Q: The target is a DUF2325 domain-containing protein from Lentilactobacillus, possibly just one domain of it: MTESHTNHSTNGRKNDGKTKLFKPTMDYDLSGKKVLMAGYGDHKAVAEQVVDAHNVDELCLYDEKTRGKGIQTNLNKAIKHADVVLVMLNSISHNTANQAISIAREQKKLVAATNVNSPLAIEQAISRALNHQPIYVPSHHVVE

The starting design is a 64-residue minibinder: MSRKLKANLDGKKETVIAYPVVEVEDGIYLVYIETKNRSFWALIPEKELNSDLTLVDEYLLEEQ

Predicted starting complex, target first:
Amino acid sequence: MTESHTNHSTNGRKNDGKTKLFKPTMDYDLSGKKVLMAGYGDHKAVAEQVVDAHNVDELCLYDEKTRGKGIQTNLNKAIKHADVVLVMLNSISHNTANQAISIAREQKKLVAATNVNSPLAIEQAISRALNHQPIYVPSHHVVE
Amino acid sequence: MSRKLKANLDGKKETVIAYPVVEVEDGIYLVYIETKNRSFWALIPEKELNSDLTLVDEYLLEEQ
Repeated sequence: MTESHTNHSTNGRKNDGKTKLFKPTMDYDLSGKKVLMAGYGDHKAVAEQVVDAHNVDELCLYDEKTRGKGIQTNLNKAIKHADVVLVMLNSISHNTANQAISIAREQKKLVAATNVNSPLAIEQAISRALNHQPIYVPSHHVVE
Repeated sequence: MSRKLKANLDGKKETVIAYPVVEVEDGIYLVYIETKNRSFWALIPEKELNSDLTLVDEYLLEEQ
């Protein structure tokens, strides 16, 4: 075992080292904050490494594909629980993306979106949310 | 909130369905585009959303 967090459920698939080795490129801190990732769940591991490197209290997932019924009601509750909403445009329906952005704004939550799933894109999107910057930037502004 | 637009994609005019989602800068919208063959996100100026012919240059398209 090479890491300090040892959960029985992690047998090496998610702990292969690449995701856990993310080095922050931006100087912000997510302590005391809860982040919601709205999108397809197979990108959670990448987002988790980024927010963990920034000391997040909790990363939650809203996975539209596994919980299709009552989307508006469930999404409202998920966003209410979060401080920052990260919308993954490449793995979410446009209706759900629109709803997540609208609900986040109605609830006065920090929100940003990304169409690129790289650790850097996620880090930069969260920074935009934290700094009240435009919710989305063209994907070519993201350095891989 | 959808709207039908005539778009110039890859040098060809076609009718697309556009779903504007959010204004990201003054007068520029993040828009979901459905065509006959594909769907993608694009950044489209508001004036092009309101015109007879919407230009969707490749540099405005978001990669999928």

Where do they meet?

A: On target helices bearing His94, Ala97, Asn98, Ile101 and Ser139, and loops bearing Leu89, Ile135, Tyr136 and Pro138. Residues numbered 89 and above are the target's here; lower numbers are the binder's. All structures and outcomes are computed, with each effect judged by comparing predicted interfaces rather than by measurement.

Q: Val22, in the binder's second strand, rests against the target's Ile101 and Ile135. Would Val22 to Ala beat the starting design?

A: Most likely, yes, and it becomes the incumbent, the best design so far. Ala22 keeps only Ile101, but Val21 gains Ala97, Val24 reaches Ile135, and Glu23's backbone hydrogen-bonds to Arg105. The smaller side chain probably lets the strand settle closer.

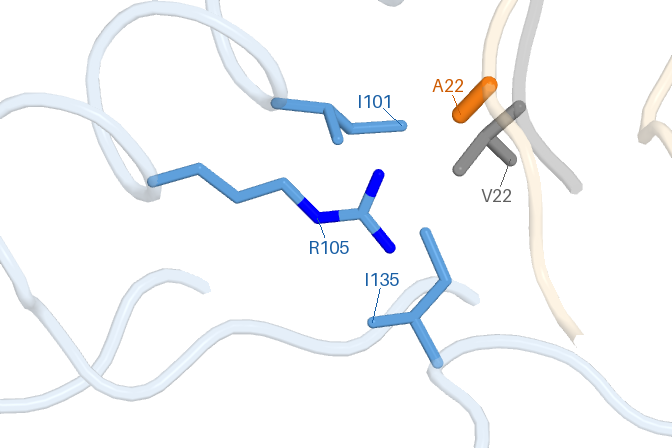
Val22 to Ala beside Ile101, Arg105 and Ile135, with the old side chain gray, the new one orange and target residues blue. These views use one predicted model apiece and draw its polar contacts as dashes; only those that persist from model to model count as bonds in the text.

Q: How do Asp57 to Glu, Tyr59 to Gln and Leu60 to Ile affect the bound state? Of these loop residues, only Tyr59 grazes the target, at His140.

A: It is predicted to be stabilised, so all three carry forward. None of the new residues holds a steady contact, and Glu62 loses Pro138 and its bond to Ser139's backbone. The contacts don't explain the gain.

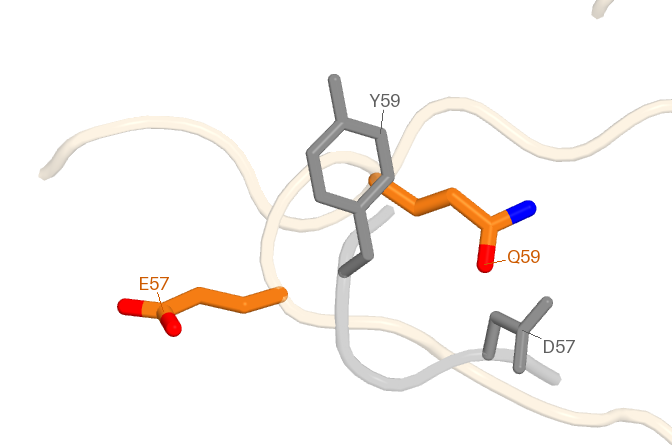
Tyr59 to Gln and Asp57 to Glu, with the old binder laid onto the new pose and no target residue close enough to draw.

Q: Leu43, in the fourth strand, lies on Tyr136 and Pro138, and the terminal Gln64 on Asn117. Do Leu43 to Lys and Gln64 to Trp damage binding?

A: They do; predicted binding suffers, and the incumbent stays. Lys43 keeps only Tyr136, Trp64 moves to Val116, and Glu62 touches Ser139 without hydrogen-bonding to it. A charged lysine may cover those rings poorly, though either swap could be responsible.

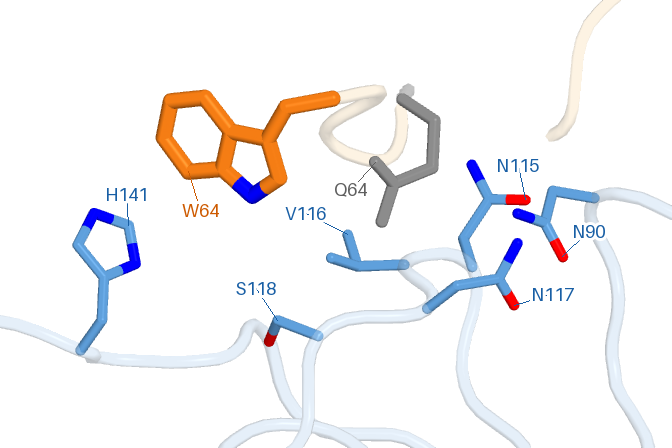
Gln64 to Trp among target residues including Asn115, Val116, Asn117 and His141.

Q: Tyr32, in the third strand, leans on His94. Is Tyr32 to His worth pursuing, paired with Gln64 to Asn at the Asn117 contact?

A: No, it is predicted to bind far worse. His32 still meets His94, but Asn64 only brushes Val116. Val21's backbone gains a bond to Asn98, while Trp41 loses Ala97 and Glu62 its Ser139 bond. Shortening both side chains may loosen the fit.

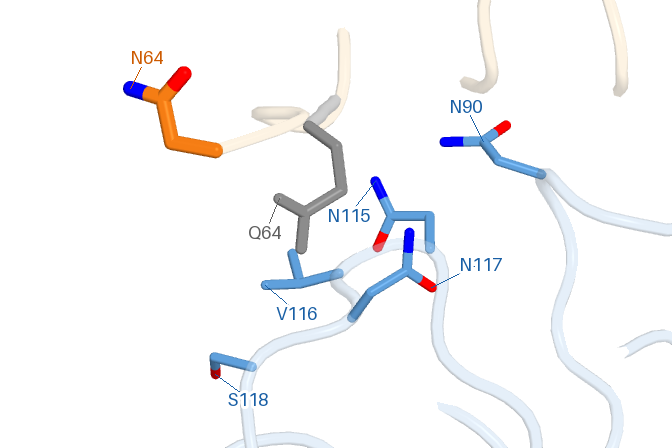
Gln64 to Asn near the target's Asn115, Val116 and Asn117.

Q: Thr15 and Thr54 sit in strands with no steady target contact. What do Thr15 to Asp and Thr54 to Asn do to affinity?

A: They raise predicted affinity, making a new incumbent. Neither new residue engages the target, so the contacts offer no reason.

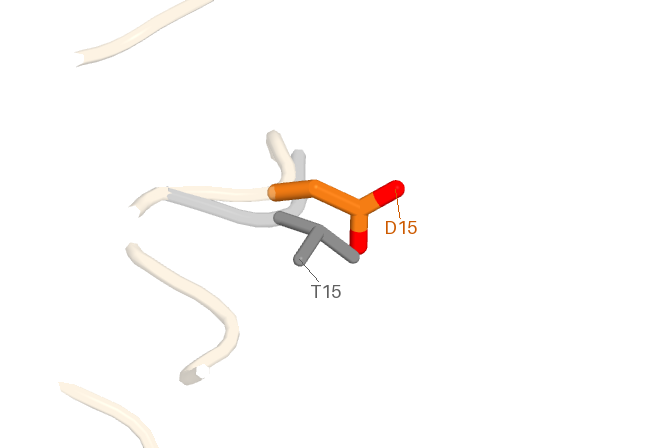
Thr15 to Asp, with no target residue near enough to draw.

Q: Leu30, in the third strand, meets Leu89, and Gln64 now lies against Val116. How do Leu30 to Tyr and Gln64 to Asp compare with the incumbent?

A: The variant probably underperforms it by a wide margin, and cannot be placed reliably on the target. Tyrosine may disrupt the leucine-against-leucine fit, or aspartate may be unwelcome beside nonpolar Val116.

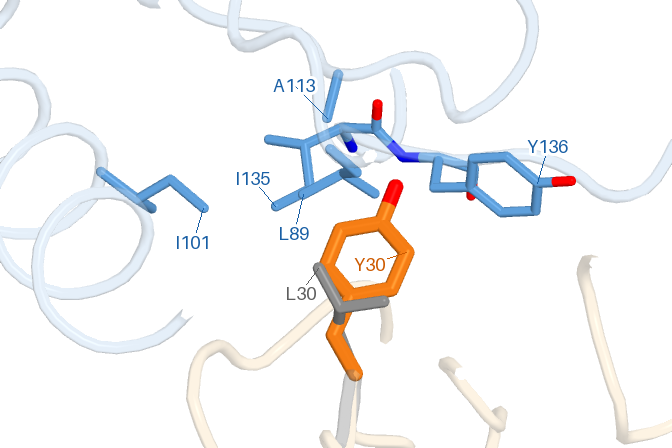
Leu30 to Tyr, laid onto the earlier design's pose, near Leu89, Ile101, Ile135 and Tyr136.

Q: Val24 touches Ile135, Leu30 touches Leu89, and Leu43 covers Tyr136 and Pro138. If built, would Val24 to Ile, Leu30 to Val and Leu43 to Ile beat the incumbent?

A: Probably not; it would fall far short, with no dependable bound arrangement. All three stay hydrophobic, so shape may be the trouble: valine and isoleucine branch closer to the backbone than leucine does.

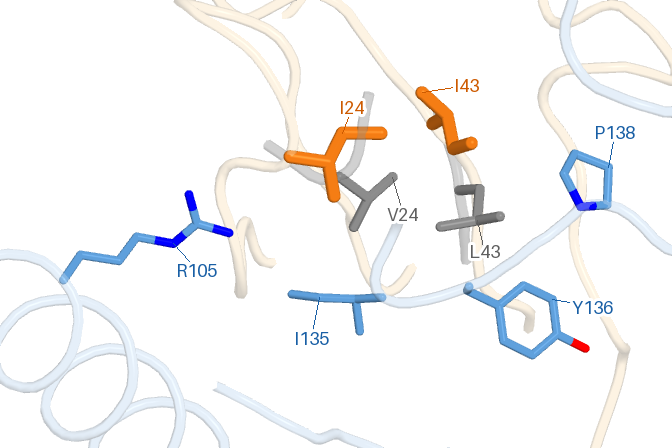
Val24 to Ile and Leu43 to Ile near Arg105, Ile135, Tyr136 and Pro138.

Q: What happens to the bound state with Met1 to Gly, Val21 to Thr and Leu61 to Val? Met1 has no steady contact, Val21 lies on Ala97 and Asn98, and the loop residue Leu61 now meets Asn115 and Tyr136.

A: It is predicted to be greatly destabilised, leaving the binder's position uncertain. Threonine brings a hydroxyl into a packed contact and valine shortens the loop's reach; either could contribute.

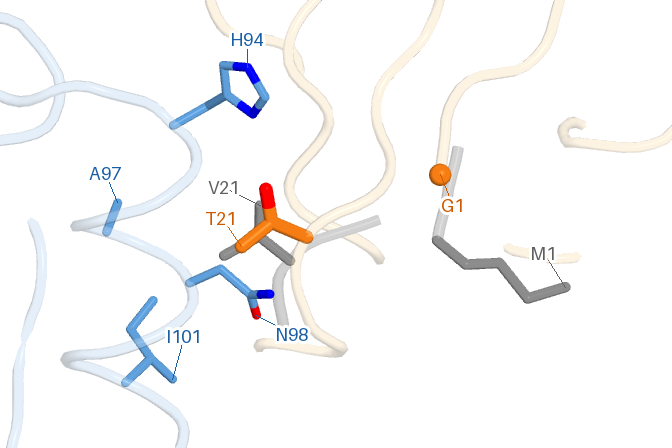
Val21 to Thr and Met1 to Gly, with the target's His94, Ala97, Asn98 and Ile101.

Q: Ile17, in the second strand, has no lasting target contact. Does Ile17 to Thr damage binding?

A: It doesn't; predicted binding is about the same, and the incumbent stands. Glu62 picks up Val116, but Thr17 stays off the interface, which probably explains the tolerance.

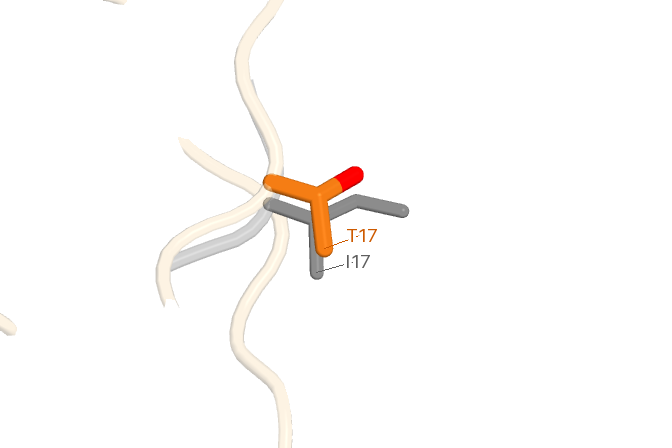
Ile17 to Thr, with no target residue within drawing range.

Q: Ala22 sits on Ile101, Leu30 on Leu89 and Tyr32 on His94. Are Ala22 to Ser, Leu30 to Tyr and Tyr32 to Gln worth pursuing?

A: No, predicted binding is far worse, and no trustworthy pose emerges. Hydroxyls added near hydrophobic partners and a ring removed from His94 are all plausible costs.

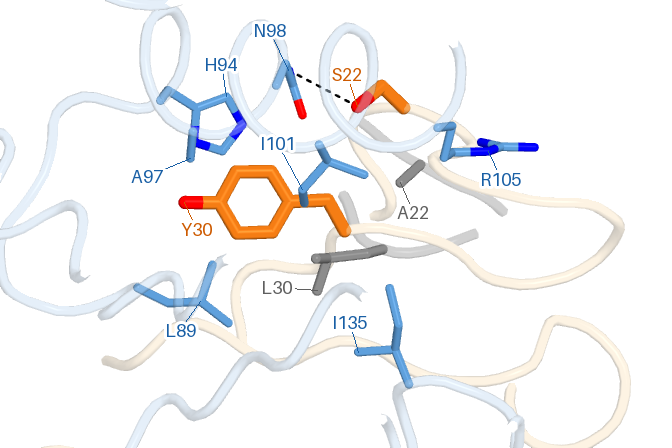
Leu30 to Tyr and Ala22 to Ser near target residues including Leu89, His94 and Ile101.

Q: Glu23's backbone bonds to Arg105, and Leu61 nestles against Asn115 and Tyr136. What do Glu23 to Trp and Leu61 to Trp do to affinity?

A: They lower predicted affinity. Trp23 keeps the bond, which needs no particular side chain, but Trp61 moves to His141. Glu62 loses its backbone bond to Asn115, Val24 trades Ile135 for Pro134, and Leu30 gains Tyr136. Tryptophan may not fit leucine's niche.

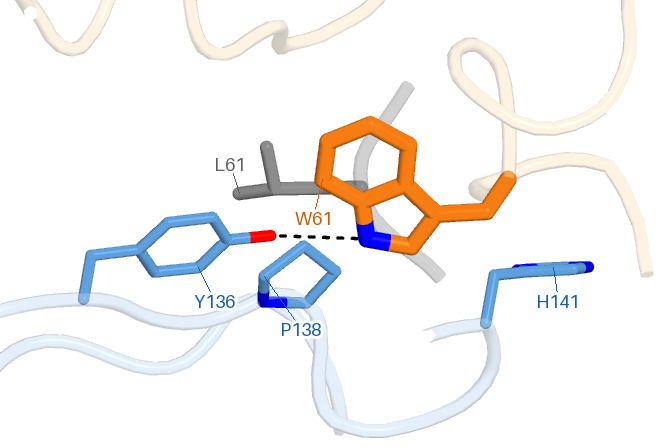
Leu61 to Trp near Tyr136, Pro138 and His141, with the old binder laid onto the new pose.

Q: At that same Asn115 and Tyr136 contact, how does Leu61 to Met alone compare?

A: It probably underperforms the incumbent. Met61 keeps both partners, yet Glu62 loses its hydrogen bond to Ser139. Leucine's particular shape may hold this loop better than flexible methionine does.

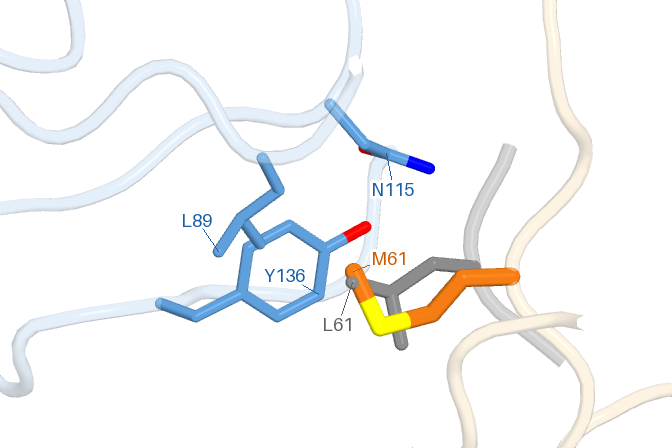
Leu61 to Met beside Leu89, Asn115 and Tyr136.

Q: Leu30 contacts Leu89, while Glu62 bonds to Ser139 and, through its backbone, to Asn115. Would Leu30 to Phe with Glu62 to Ile beat the incumbent?

A: Probably not; it would fall far short, with no settled placement. Isoleucine's side chain cannot hydrogen-bond, and phenylalanine may fit Leu89 poorly. Their shares can't be separated.

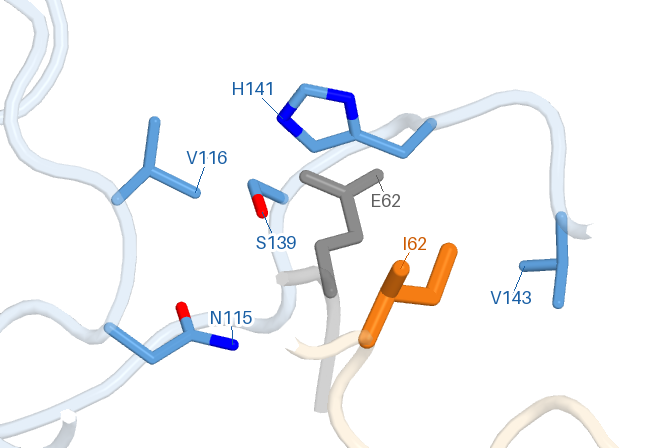
Glu62 to Ile near Asn115, Val116, Ser139 and His141.

Q: Tyr19 and Tyr32 both press on His94. How do Tyr19 to Phe and Tyr32 to Arg affect the bound state?

A: It is predicted to be destabilised. Both still touch His94, but Trp41 loses His94, Ala97 and its bond to Leu89's backbone. Trp41 and Glu63 form bonds to Asn90, and Val21's backbone to Asn98, apparently without compensating. The tyrosines may help keep Trp41 seated.

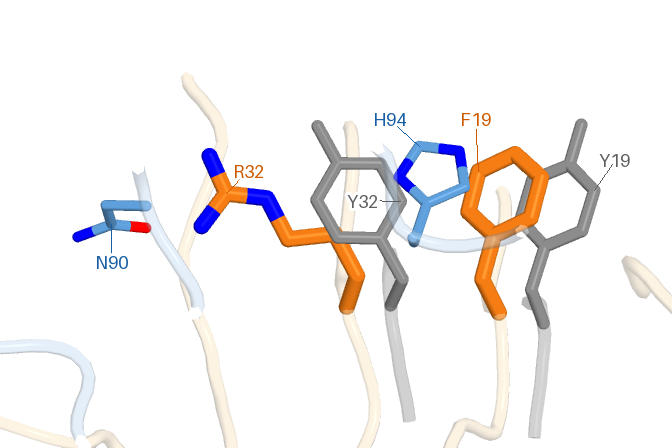
Tyr32 to Arg and Tyr19 to Phe beside Asn90 and His94.

Q: Does Glu62 to Asp damage binding, given Glu62's bonds to Asn115 and Ser139?

A: It doesn't; predicted binding is about level, so Glu62 stays. Asp62 keeps both bonds, adding one from its backbone to Tyr136 and one to Ser139's backbone. Either acid seems to serve, and extra hydrogen bonds need not bring a gain.

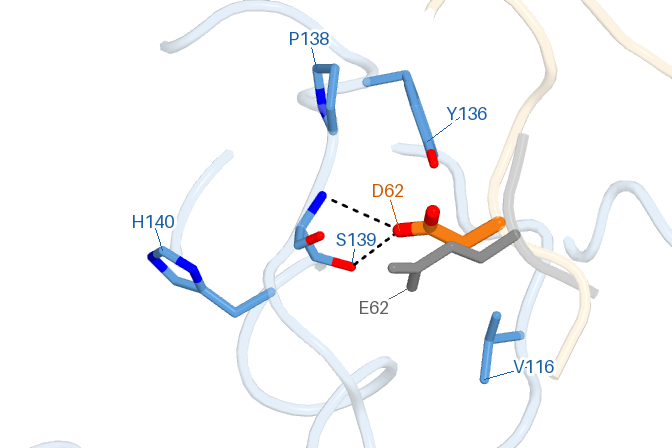
Glu62 to Asp near Tyr136, Pro138, Ser139 and His140.

Q: Val24 touches Ile135, and Glu48, in the binder's helix, has no steady contact. Are Val24 to Ile and Glu48 to Asp worth pursuing?

A: Yes, the variant is predicted to bind better and becomes the incumbent. Ile24 lies on Pro138, Glu25 leaves Pro134, and Asp48 stays clear of the target. Isoleucine's extra carbon may suit the proline ring, though neither swap is isolated. Ile24 alone therefore seems unlikely to explain the earlier loss alongside Val30 and Ile43.

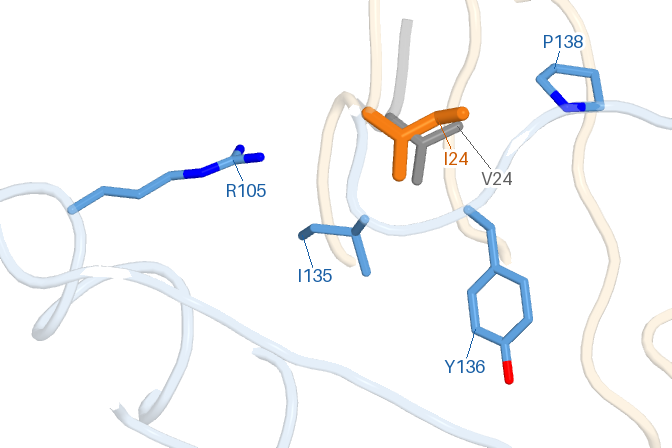
Val24 to Ile near Arg105, Ile135, Tyr136 and Pro138.

Q: Which design comes out best overall?

A: That last variant, which is predicted to bind far better than the start. It carries Asp15, Ala22, Ile24, Asp48, Asn54, Glu57, Gln59 and Ile60: MSRKLKANLDGKKEDVIAYPVAEIEDGIYLVYIETKNRSFWALIPEKDLNSDLNLVEEQILEEQ

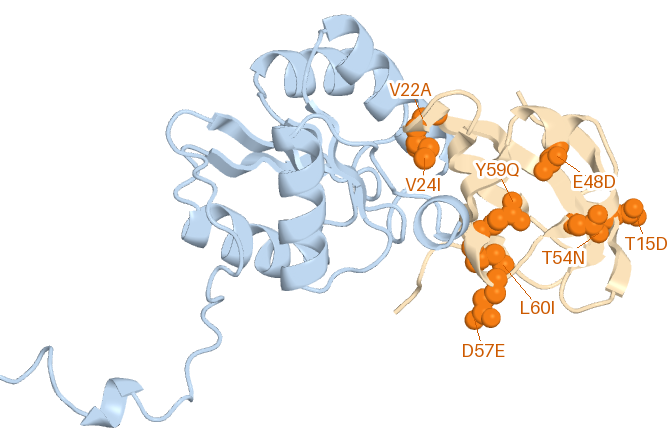
The final complex, with the target pale blue, the binder pale orange and side chains that differ from the start as orange spheres.

Q: What does this target want from a binder?

A: The predictions favor a closely fitted, largely nonpolar sheet. Tyr19, Tyr32 and Trp41 surround the target's His94, with Trp41 also bonding to Leu89's backbone. Val21 covers Ala97 and Asn98, and a small Ala22 faces Ile101, beside Glu23's backbone bond to Arg105. Leu30 meets Leu89, Ile24 meets Pro138, and Leu43 spans Tyr136 and Pro138. In the tail, the favored residues are leucine at 61 against Asn115 and Tyr136, an acid at 62, and Gln64 along Val116 and Asn117.

The predictions argue against replacing Leu61, even with methionine. They also discourage changing Leu30, Tyr32, Leu43 or Gln64, although those positions only ever change alongside others. Above all, avoid assuming that one hydrophobic side chain can stand in for another: here, shape appears to matter as much as chemistry.